A threonine at the start of a helix, next to an asparagine-bearing loop, marks this site on a rhodanese-like domain-containing protein from Myxococcia. The binder is an antibody Fv. All structures and binding effects described here are computed, and none is measured.

Target sequence: MRTIILSLLLTFVLAGCKDTNPSAAAEPASAEKSEPAMSVISVEDADKALQSGAVAVDANSEKTRKKNGTVPDAVILTSSYKYDLAQLPEDKSKDLIFYCSNTNCTASDAAAERASTNGYENVHIMREGIKGWKDAGKATKAYPQS

Starting Fv: VH: QVQLQESGPGLVKPSETLSLTCTVSGFSISSSYLHWVRQAPGKGLEWLGVIQDGGSTNYNTPFTSRLTISVDTSKNQFSLKLSSVTAADTAVYYCARLFFPSLDHWGQGTLVTVSS VL: EIVLTQSPDFQSVTPKEKVTITCRASQSDNHLLHWYQQKPDQSPKLLIKHADELESGIPSRFSGSGSGTDFTLTINSLEAEDAATYYCQQRGSYPVTFGQGTKLEIK

Folding the sequences together gives this model.
């Protein structure tokens, strides 16, 4: 077995001074992509936020919605990773709470990242999903079967 | 430039804890997910787990009782601890950044051999 | 858990040939299937994301297709440098899983 030792000399490239200039010497070249800004929220804290004007965003499949219902008044995404941003509130400062089915589902991560990289400032993921919401005794809205 | 570098002991005795560090640069540690993946000699890639924003983790089922992934944002470091190792844990260990939707940058990997 | 089964396990190939590698998922996923290339003694390198989206800097001879449970990586005119092991990967649900790998060698 051979371990390839890539002695990557960290090539120091002086990026010019930036608004958030944290150090004189070590700023690496910027990535071509925006970094997501997202946080995890519990079912209980999500429920409180929704009562205070946050918007739930359902990133589930149609099959999951038919089986489990949705968080009441949730925005229903057409796709987890390429939905039309017009489905989201126009006010990008709005608190958004993305969810999918359970702790193993990643569709809400996909949906939240898209929102975050497109200027939405307050993006949250309810990791427990619709399953955790229901297990906590929270109300759901039935989703049309046809 | 995004960089990830694994480090830690290359030799670990059976029943002990394997401990590795992934040092990162060129991206915000607070907005990226970091995965650990390993590869036994001559074998395929095996996903170990992820640490996500806010410190939550998801571990592959065989490892849930032995694996801990953690982050130290002040040092730009992620850590992996795998307890009670055996020879079956001999592998090259990689850290990799999730920049959604995929693992777009990987460390060079570090071989850990579990042997008496 | 979504199991990914690649075919073939290995293939000895001649430069300039068209090479096709398949990946079959045990369940339908959300098009979060990706392809990686791993050359001997190197880290994996991302080739294709979302089944068919070529990663920046990857040669256009690589392409991906498929949806649901059946996915394909194609190398339209093999170069000697393409000798490597190729992995499909899904991230639609945890645990993240990889196919067992397809090794391409040059004849």
């Amino acid at each position: 077995m051979r371990t390839i030792i890539l002695s990557l000399l960290l090539t120091f490239v002086l990026a010019g001074c930036k608004d958030t200039n944290p150090s004189a010497a070590a700023e690496p070249a910027s990535a071509e992509k925006s970094e997501p800004a997202m946080s995890v929220i519990s079912v209980e804290d999500a429920d409180k936020a929704l009562q205070s004007g946050a918007v739930a965003v359902d990133a589930n499949s149609e099959k999951t919605r038919k089986k489990n219902g949705t968080v009441p008044d949730a925005v229903i995404l057409t796709s987890s990773y390429k939905y039309d941003l017009a489905q989201l509130p126009e006010d990008k400062s709005k608190d958004l709470i993305f969810y999918c089915s359970n702790t193993n589902c990643t569709a809400s991560d996909a949906a939240a990242e898209r929102a975050s990289t497109n200027g939405y400032e307050n993006v949250h993921i309810m990791r427990e999903g619709i399953k955790g919401w229901k297990d906590a005794g929270k109300a759901t809205k039935a989703y049309p079967q046809s | 430039q995004v960089q990830l570098q694994e480090s830690g002991p290359g030799l670990v005795k059976p029943s002990e804890t394997l401990s590795l560090t992934c040092t990162v640069s060129g991206f915000s540690i607070s907005s990226s997910y970091l995965h650990w993946v390993r590869q036994a000699p001559g074998k395929g890639l095996e996903w170990l787990g992820v640490i996500q924003d806010g410190g939550s983790t998801n571990y592959n089922t065989p490892f849930t009782s032995r694996l801990t992934i953690s982050v130290d944002t002040s040092k730009n470091q992620f850590s992996l601890k795998l307890s009670s190792v055996t020879a079956a844990d001999t592998a090259v260990y990689y850290c990799a950044r999730l920049f959604f939707p995929s693992l777009d940058h990987w460390g060079q990997g570090t071989l850990v051999t579990v042997s008496s | 858990e979504i199991v990914l089964t690649q075919s073939p396990d290995f293939q000895s190939v001649t430069p300039k040939e068209k090479v096709t590698i398949t990946c079959r998922a045990s369940q339908s996923d959300n098009h979060l299937l990706h392809w990686y290339q791993q050359k001997p003694d190197q880290s994996p390198k991302l080739l294709i994301k979302h089944a068919d989206e070529l990663e920046s800097g990857i040669p256009s001879r690589f392409s991906g297709s498929g949806s649901g449970t059946d996915f394909t990586l194609t190398i339209n005119s093999l170069e000697a440098e393409d000798a490597a092991t190729y992995y499909c990967q899904q991230r639609g649900s945890y645990p993240v899983t990889f196919g067992q790998g397809t090794k391409l060698e040059i004849k």

H: and L: mark the binder's heavy and light chains, and target residues have no prefix. Numbering runs sequentially along each chain. Each mutant is built on the incumbent, the best design so far, and compared with it.

H:P101E replaces a CDR-H3 proline that has no lasting contact with the target. Set against the starting design, its predicted affinity comes out far ahead, and it becomes the incumbent. The pose shifts, and H:Glu101 rests against Ala110 and makes a backbone hydrogen bond to Glu113, despite their like charges. H:Ser31, H:Phe100 and L:Arg91 also gain packing. Proline has no backbone NH, so freeing the main chain may matter more than adding an acid.

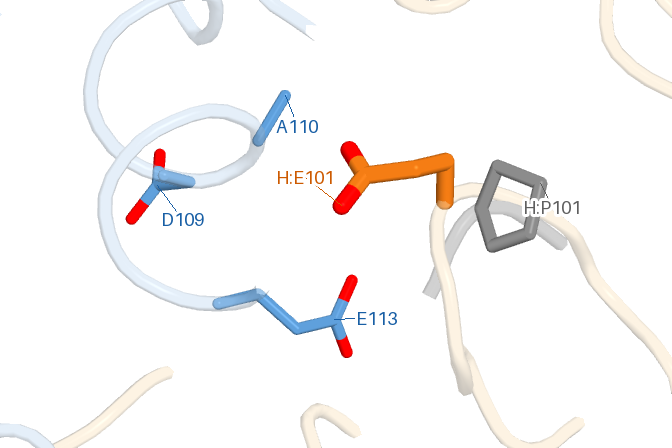
H:P101E near Asp109, Ala110 and Glu113, with the old side chain gray, the new one orange and target residues blue. Dashes in these pictures mark polar contacts in a single prediction; a bond that most other predictions lack is treated as absent in the text.

H:Y33E changes a CDR-H1 tyrosine that lies against Asp109 and hydrogen-bonds to both it and Arg127. The mutation destabilizes the modelled complex and is dropped. In a shifted pose, H:Glu33 finds no steady partner and H:Gln52 loses its bond to Arg127. A carboxylate probably makes a poor neighbour for Asp109, which favors hydrogen-bond donors.

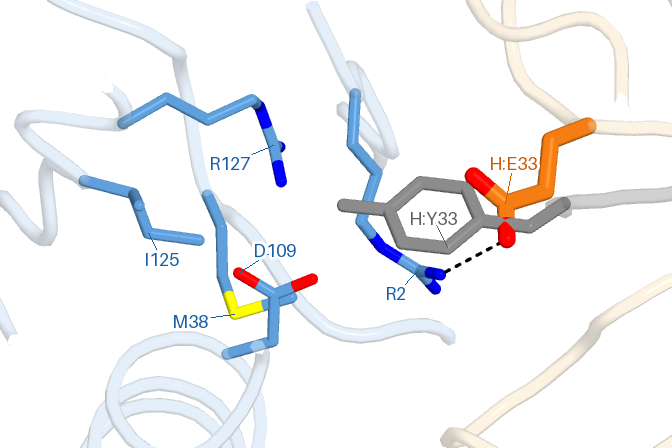
H:Y33E with Met38, Asp109, Ile125 and Arg127 of the target.

H:E101G/L:R91K alters the glutamate beside Ala110 and Glu113, along with a CDR-L3 arginine that contacts Thr106 and forms a salt bridge with Asp109. The pair severely compromises predicted affinity, and the incumbent stays. The mutant cannot be placed reliably on the target, so there are no new contacts to read, and neither mutation can be singled out.

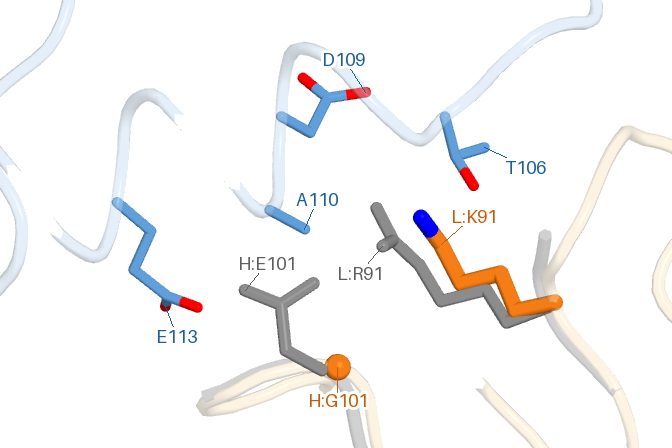
H:E101G/L:R91K laid onto the earlier pose, with Thr106, Asp109, Ala110 and Glu113.

H:F100W enlarges a CDR-H3 residue that lies against Glu113 and Thr117 and bonds to Glu113 through its backbone. In computed affinity, this mutant falls behind the incumbent. The pose moves, and H:Trp100 touches Lys33 and Thr117 but leaves Glu113, while H:Tyr33 loses its packing and H:Gln52 its bond to Arg127. The indole may be too bulky to sit where the phenyl ring does.

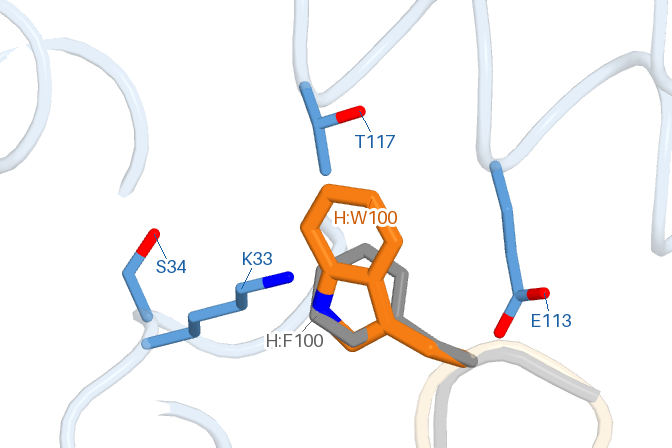
H:F100W with Lys33, Glu113 and Thr117, the old binder laid onto the new pose.

H:F100E puts an acid in place of the same ring on Glu113 and Thr117. The predicted result is a less stable complex, so phenylalanine stays. H:Glu100 keeps only the backbone bond, and in the altered pose H:Ser31 leaves Glu35 and H:Phe99 leaves Pro36. Loss of the ring's packing against the helix is a likely cause.

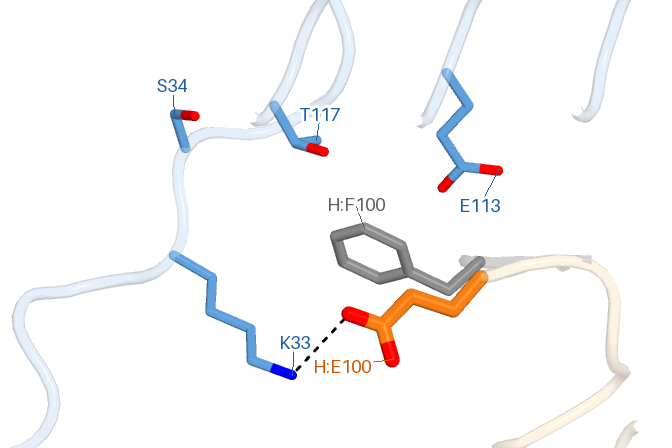
H:F100E beside Lys33, Ser34, Glu113 and Thr117.

H:D53L replaces a CDR-H2 aspartate that only grazes Met38 and Val40. The mutation boosts predicted affinity and is carried forward. The pose adjusts, and H:Leu53 settles against Met38 and Ser39 and makes a backbone hydrogen bond to Arg127. This largely nonpolar strand surface probably suits a hydrocarbon better than a carboxylate, which is costly to strip of water.

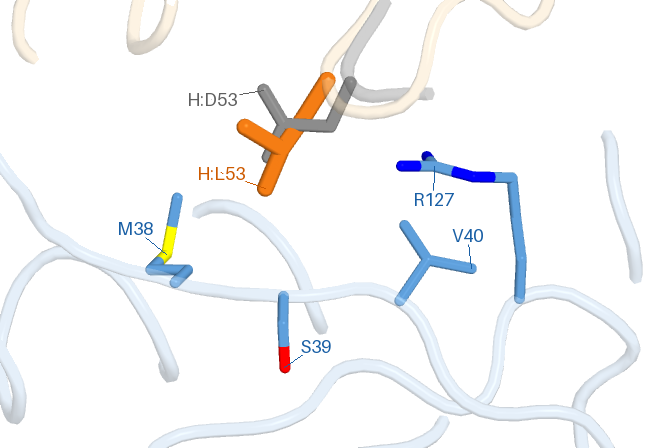
H:D53L with Met38, Ser39, Val40 and Arg127.

H:E101G/L:Y94L removes the glutamate resting on Ala110 and changes a CDR-L3 tyrosine that lies across Asn104 and Thr106, bonded backbone to backbone with Asn104. Predicted affinity ends up far behind the incumbent's. H:Gly101 makes a backbone bond to Glu113, and L:Leu94 keeps the tyrosine's partners. H:Gln52 loses its bond to Arg127, L:Arg91 trades Asp109 for Glu113, and CDR-L2 gains contact with Lys82. The cost cannot be divided between the two mutations.

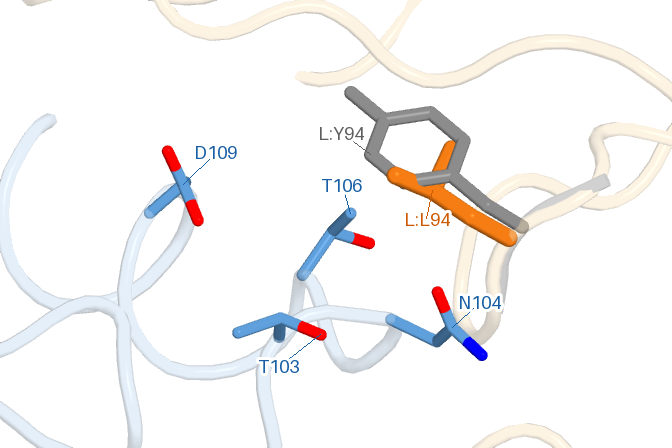
L:Y94L with Thr103, Asn104, Thr106 and Asp109.

L:Y94S changes that tyrosine alone, swapping the ring over Asn104 and Thr106 for a small polar side chain. It is predicted to destabilize the complex greatly and is set aside. No dependable pose emerges, so the idea that a hydroxyl cannot stand in for the ring remains an inference.

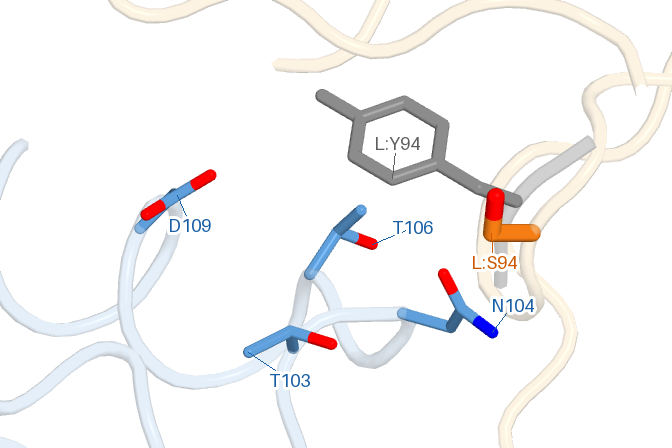
L:Y94S laid onto the earlier pose, near Asn104 and Thr106.

L:R91K, now on its own, replaces the arginine that pairs with Asp109 and holds Thr106 by packing and a backbone bond. It sharply compromises computed affinity, and arginine stays. L:Lys91 retains just the backbone bond. Positive charge alone appears insufficient, perhaps because lysine lacks the reach and flat shape of the guanidinium group. This mutation could account for much of the loss in H:E101G/L:R91K.

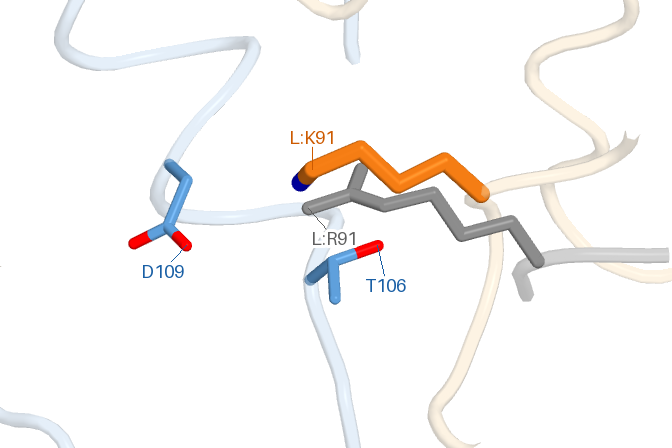
L:R91K beside Thr106 and Asp109.

H:Y33K/H:N58D/H:F100N changes the tyrosine on Asp109, a CDR-H2 asparagine bonded to Asn104, and the phenylalanine now touching Lys33, Glu113 and Thr117. The mutant trails the incumbent in predicted affinity. In a shifted pose, H:Lys33 forms a salt bridge with Asp109 and H:Asp58 with Arg127, but H:Asn100 hardly reaches Glu113 and H:Gln52 lets go of Arg127. The new charge pairs apparently fail to repay the lost contacts, though no single mutation is isolated.

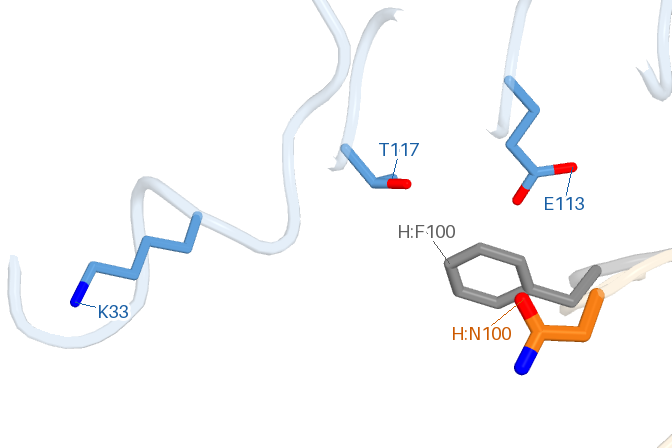
H:F100N with Lys33, Glu113 and Thr117.

H:Y33F removes only the hydroxyl from the tyrosine that bonds to and rests on Asp109. The modelled complex loses stability, so tyrosine is kept. H:Phe33 still lies against Asp109 without the hydrogen bond, and H:Leu53 loses its backbone bond to Arg127. Together with the glutamate and lysine mutants, this suggests that the position needs both ring and donor.

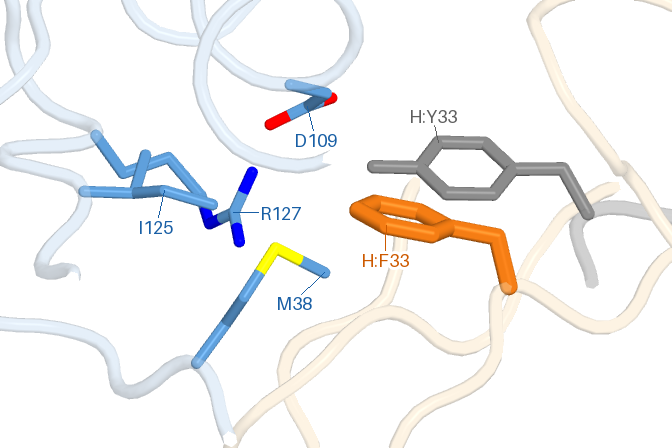
H:Y33F among Met38, Asp109, Ile125 and Arg127.

L:H31I/L:L32I changes adjacent CDR-L1 residues: a histidine that bonds to Thr106 and touches Ala107, and a leucine against Tyr81. The pair raises predicted affinity and gives the new incumbent. L:Ile31 merely brushes Tyr81, while L:Ile32 stays against it. L:Asp29 gains a hydrogen bond to Ser61 and L:Asp52 a salt bridge with Lys82, so the pair may help by reseating the light chain. L:Arg91 loses its Thr106 packing and Asp109 bridge, which suggests those contacts do not fully explain the earlier preference for arginine.

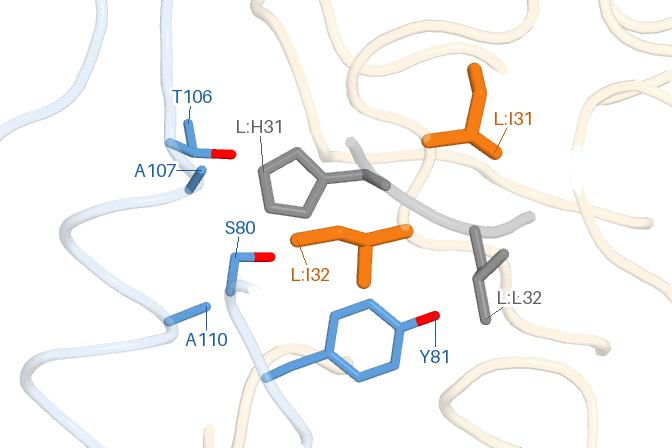
L:H31I/L:L32I with Ser80, Tyr81, Thr106 and Ala107.

H:Q52L/L:G92F replaces the CDR-H2 glutamine that bonds to and lies along Arg127, and a CDR-L3 glycine whose backbone bonds to Thr106. Computed affinity falls far behind, and the incumbent stands. H:Leu52 keeps the packing without the hydrogen bond, and H:Leu53 leaves Ser39 and Val40. L:Phe92 preserves the backbone bonds, and L:Arg91 regains its bridge. Either the missing amide or strain from replacing glycine could be responsible.

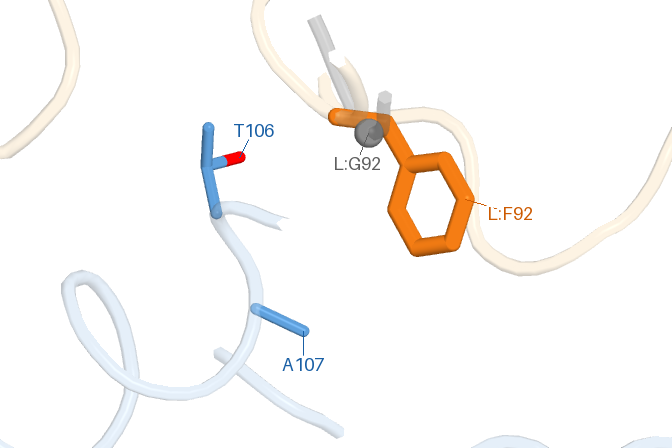
L:G92F beside Thr106 and Ala107.

L:Y94R puts a long, charged side chain in place of the ring on Asn104 and Thr106. It strongly destabilizes the predicted complex and is not kept. L:Arg94 has the same partners as the tyrosine, so local contacts do not explain the result. Farther off, H:Tyr33 gains a bond to Arg127, while H:Leu53 loses Ser39, Val40 and Arg127, possibly reflecting a poorer overall fit.

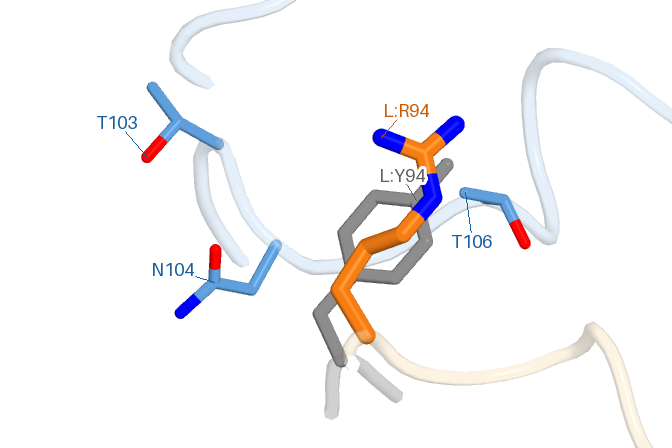
L:Y94R with Thr103, Asn104 and Thr106.

L:Y94A trims the same ring over Asn104 and Thr106 to a methyl group. Predicted affinity suffers heavily, and tyrosine stays. L:Ala94 holds its backbone bond and packing with Asn104 but no longer reaches Thr106. Taken together, the replacements here suggest that the tyrosine's broad, rigid shape supplies something the backbone bond cannot.

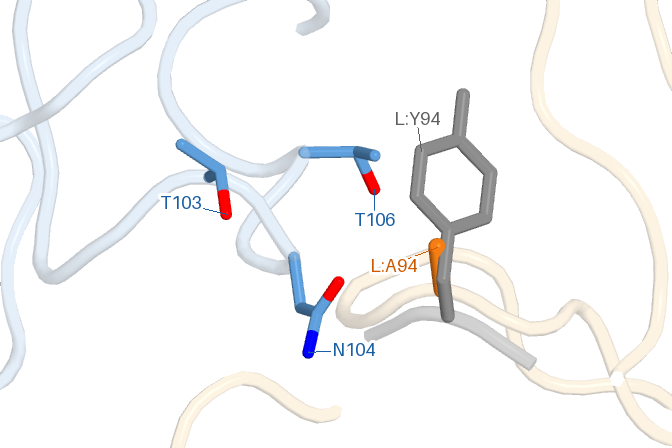
L:Y94A with Thr103, Asn104 and Thr106.

H:F27H/L:I32W alters a CDR-H1 phenylalanine in faint contact with Glu35 and the isoleucine on Tyr81. Its modelled affinity comes out behind the incumbent's. H:His27 makes no persistent contact, while L:Trp32 spreads over Ser80, Tyr81, Ala107 and Ala110. H:Glu101 loses its backbone bond to Glu113, and L:Asp52 its bridge to Lys82. The wider packing may displace polar contacts, although the heavy-chain mutation could also contribute.

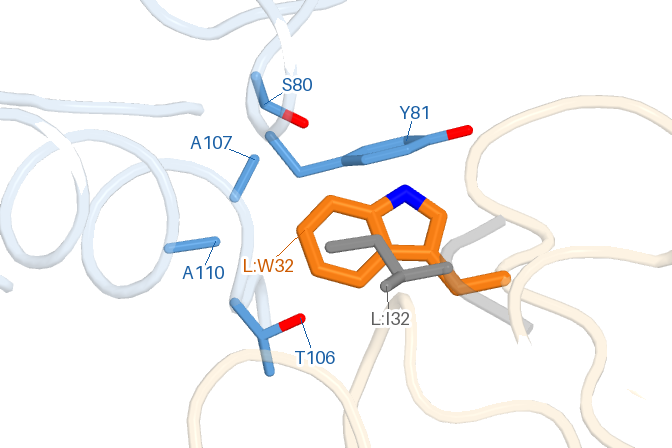
L:I32W with Ser80, Tyr81, Ala107 and Ala110.

H:L53I/H:R97N/H:F99G changes the leucine that covers Met38, Ser39 and Val40, a CDR-H3 arginine with no steady target contact, and a CDR-H3 phenylalanine on Pro36. The combination is predicted to stabilize the complex and becomes the incumbent. H:Ile53 lies against Met38 and Ile125 and keeps the backbone bond to Arg127. H:Asn97 has no steady partner, and H:Gly99 only skims Glu113. H:Phe100 moves from Thr117 onto Thr106, Asp109 and Ala110, and the charge of H:Glu101 no longer sits close to Glu113. A better-seated CDR-H3 is a plausible reason, but the credit belongs to the mutations as a group.

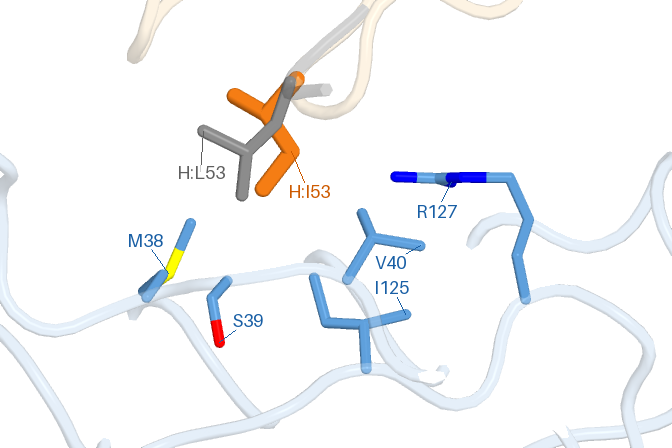
H:L53I with Met38, Val40, Ile125 and Arg127.

This mutant is the best of the series, far ahead of the start in predicted affinity and with a confidently modelled interface. It carries H:D53I/H:R97N/H:F99G/H:P101E and L:H31I/L:L32I.

Final Fv: VH: QVQLQESGPGLVKPSETLSLTCTVSGFSISSSYLHWVRQAPGKGLEWLGVIQIGGSTNYNTPFTSRLTISVDTSKNQFSLKLSSVTAADTAVYYCANLGFESLDHWGQGTLVTVSS VL: EIVLTQSPDFQSVTPKEKVTITCRASQSDNIILHWYQQKPDQSPKLLIKHADELESGIPSRFSGSGSGTDFTLTINSLEAEDAATYYCQQRGSYPVTFGQGTKLEIK

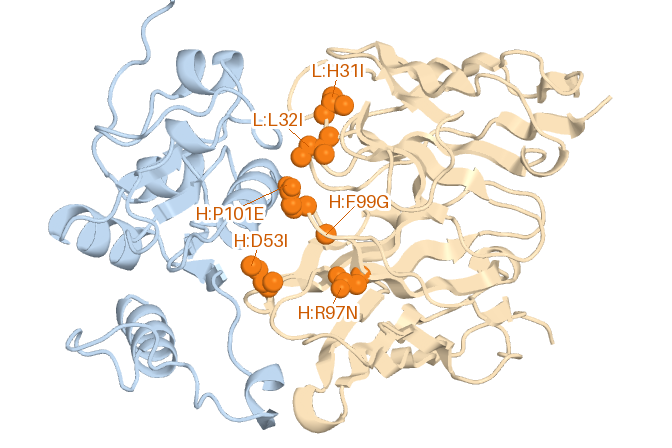
The whole final complex, with the target pale blue, the binder pale orange and side chains that differ from the start as orange spheres.

The predictions favor a binder that holds Asn104 and Thr106 with CDR-L3. That means tyrosine at L:94, arginine rather than lysine at L:91, and backbone bonds from these residues and L:Gly92. Along the helix from Asp109 to Arg114, they favor the ring and hydroxyl of H:Tyr33, a phenyl ring at H:100, and glutamate over proline at H:101. In the final model, H:Glu101 forms a salt bridge with Arg114, and the backbone from H:Phe100 to H:Ser102 bonds to Glu113.

Around this core, the models prefer a branched nonpolar side chain at H:53 for Met38 and Ile125, and the isoleucine pair at L:31 and L:32 near Tyr81. They retain polar partners at H:Gln52 for Arg127, H:Asn58 for Asn104 and L:Asp52 for Lys82.

The predictions argue against acids at H:33, H:53 and H:100, tryptophan at H:100, and every tested replacement of L:Tyr94. Leucine at H:52 and bulky rings at L:32 or L:92 also look unfavorable, though that evidence comes only from combined mutations.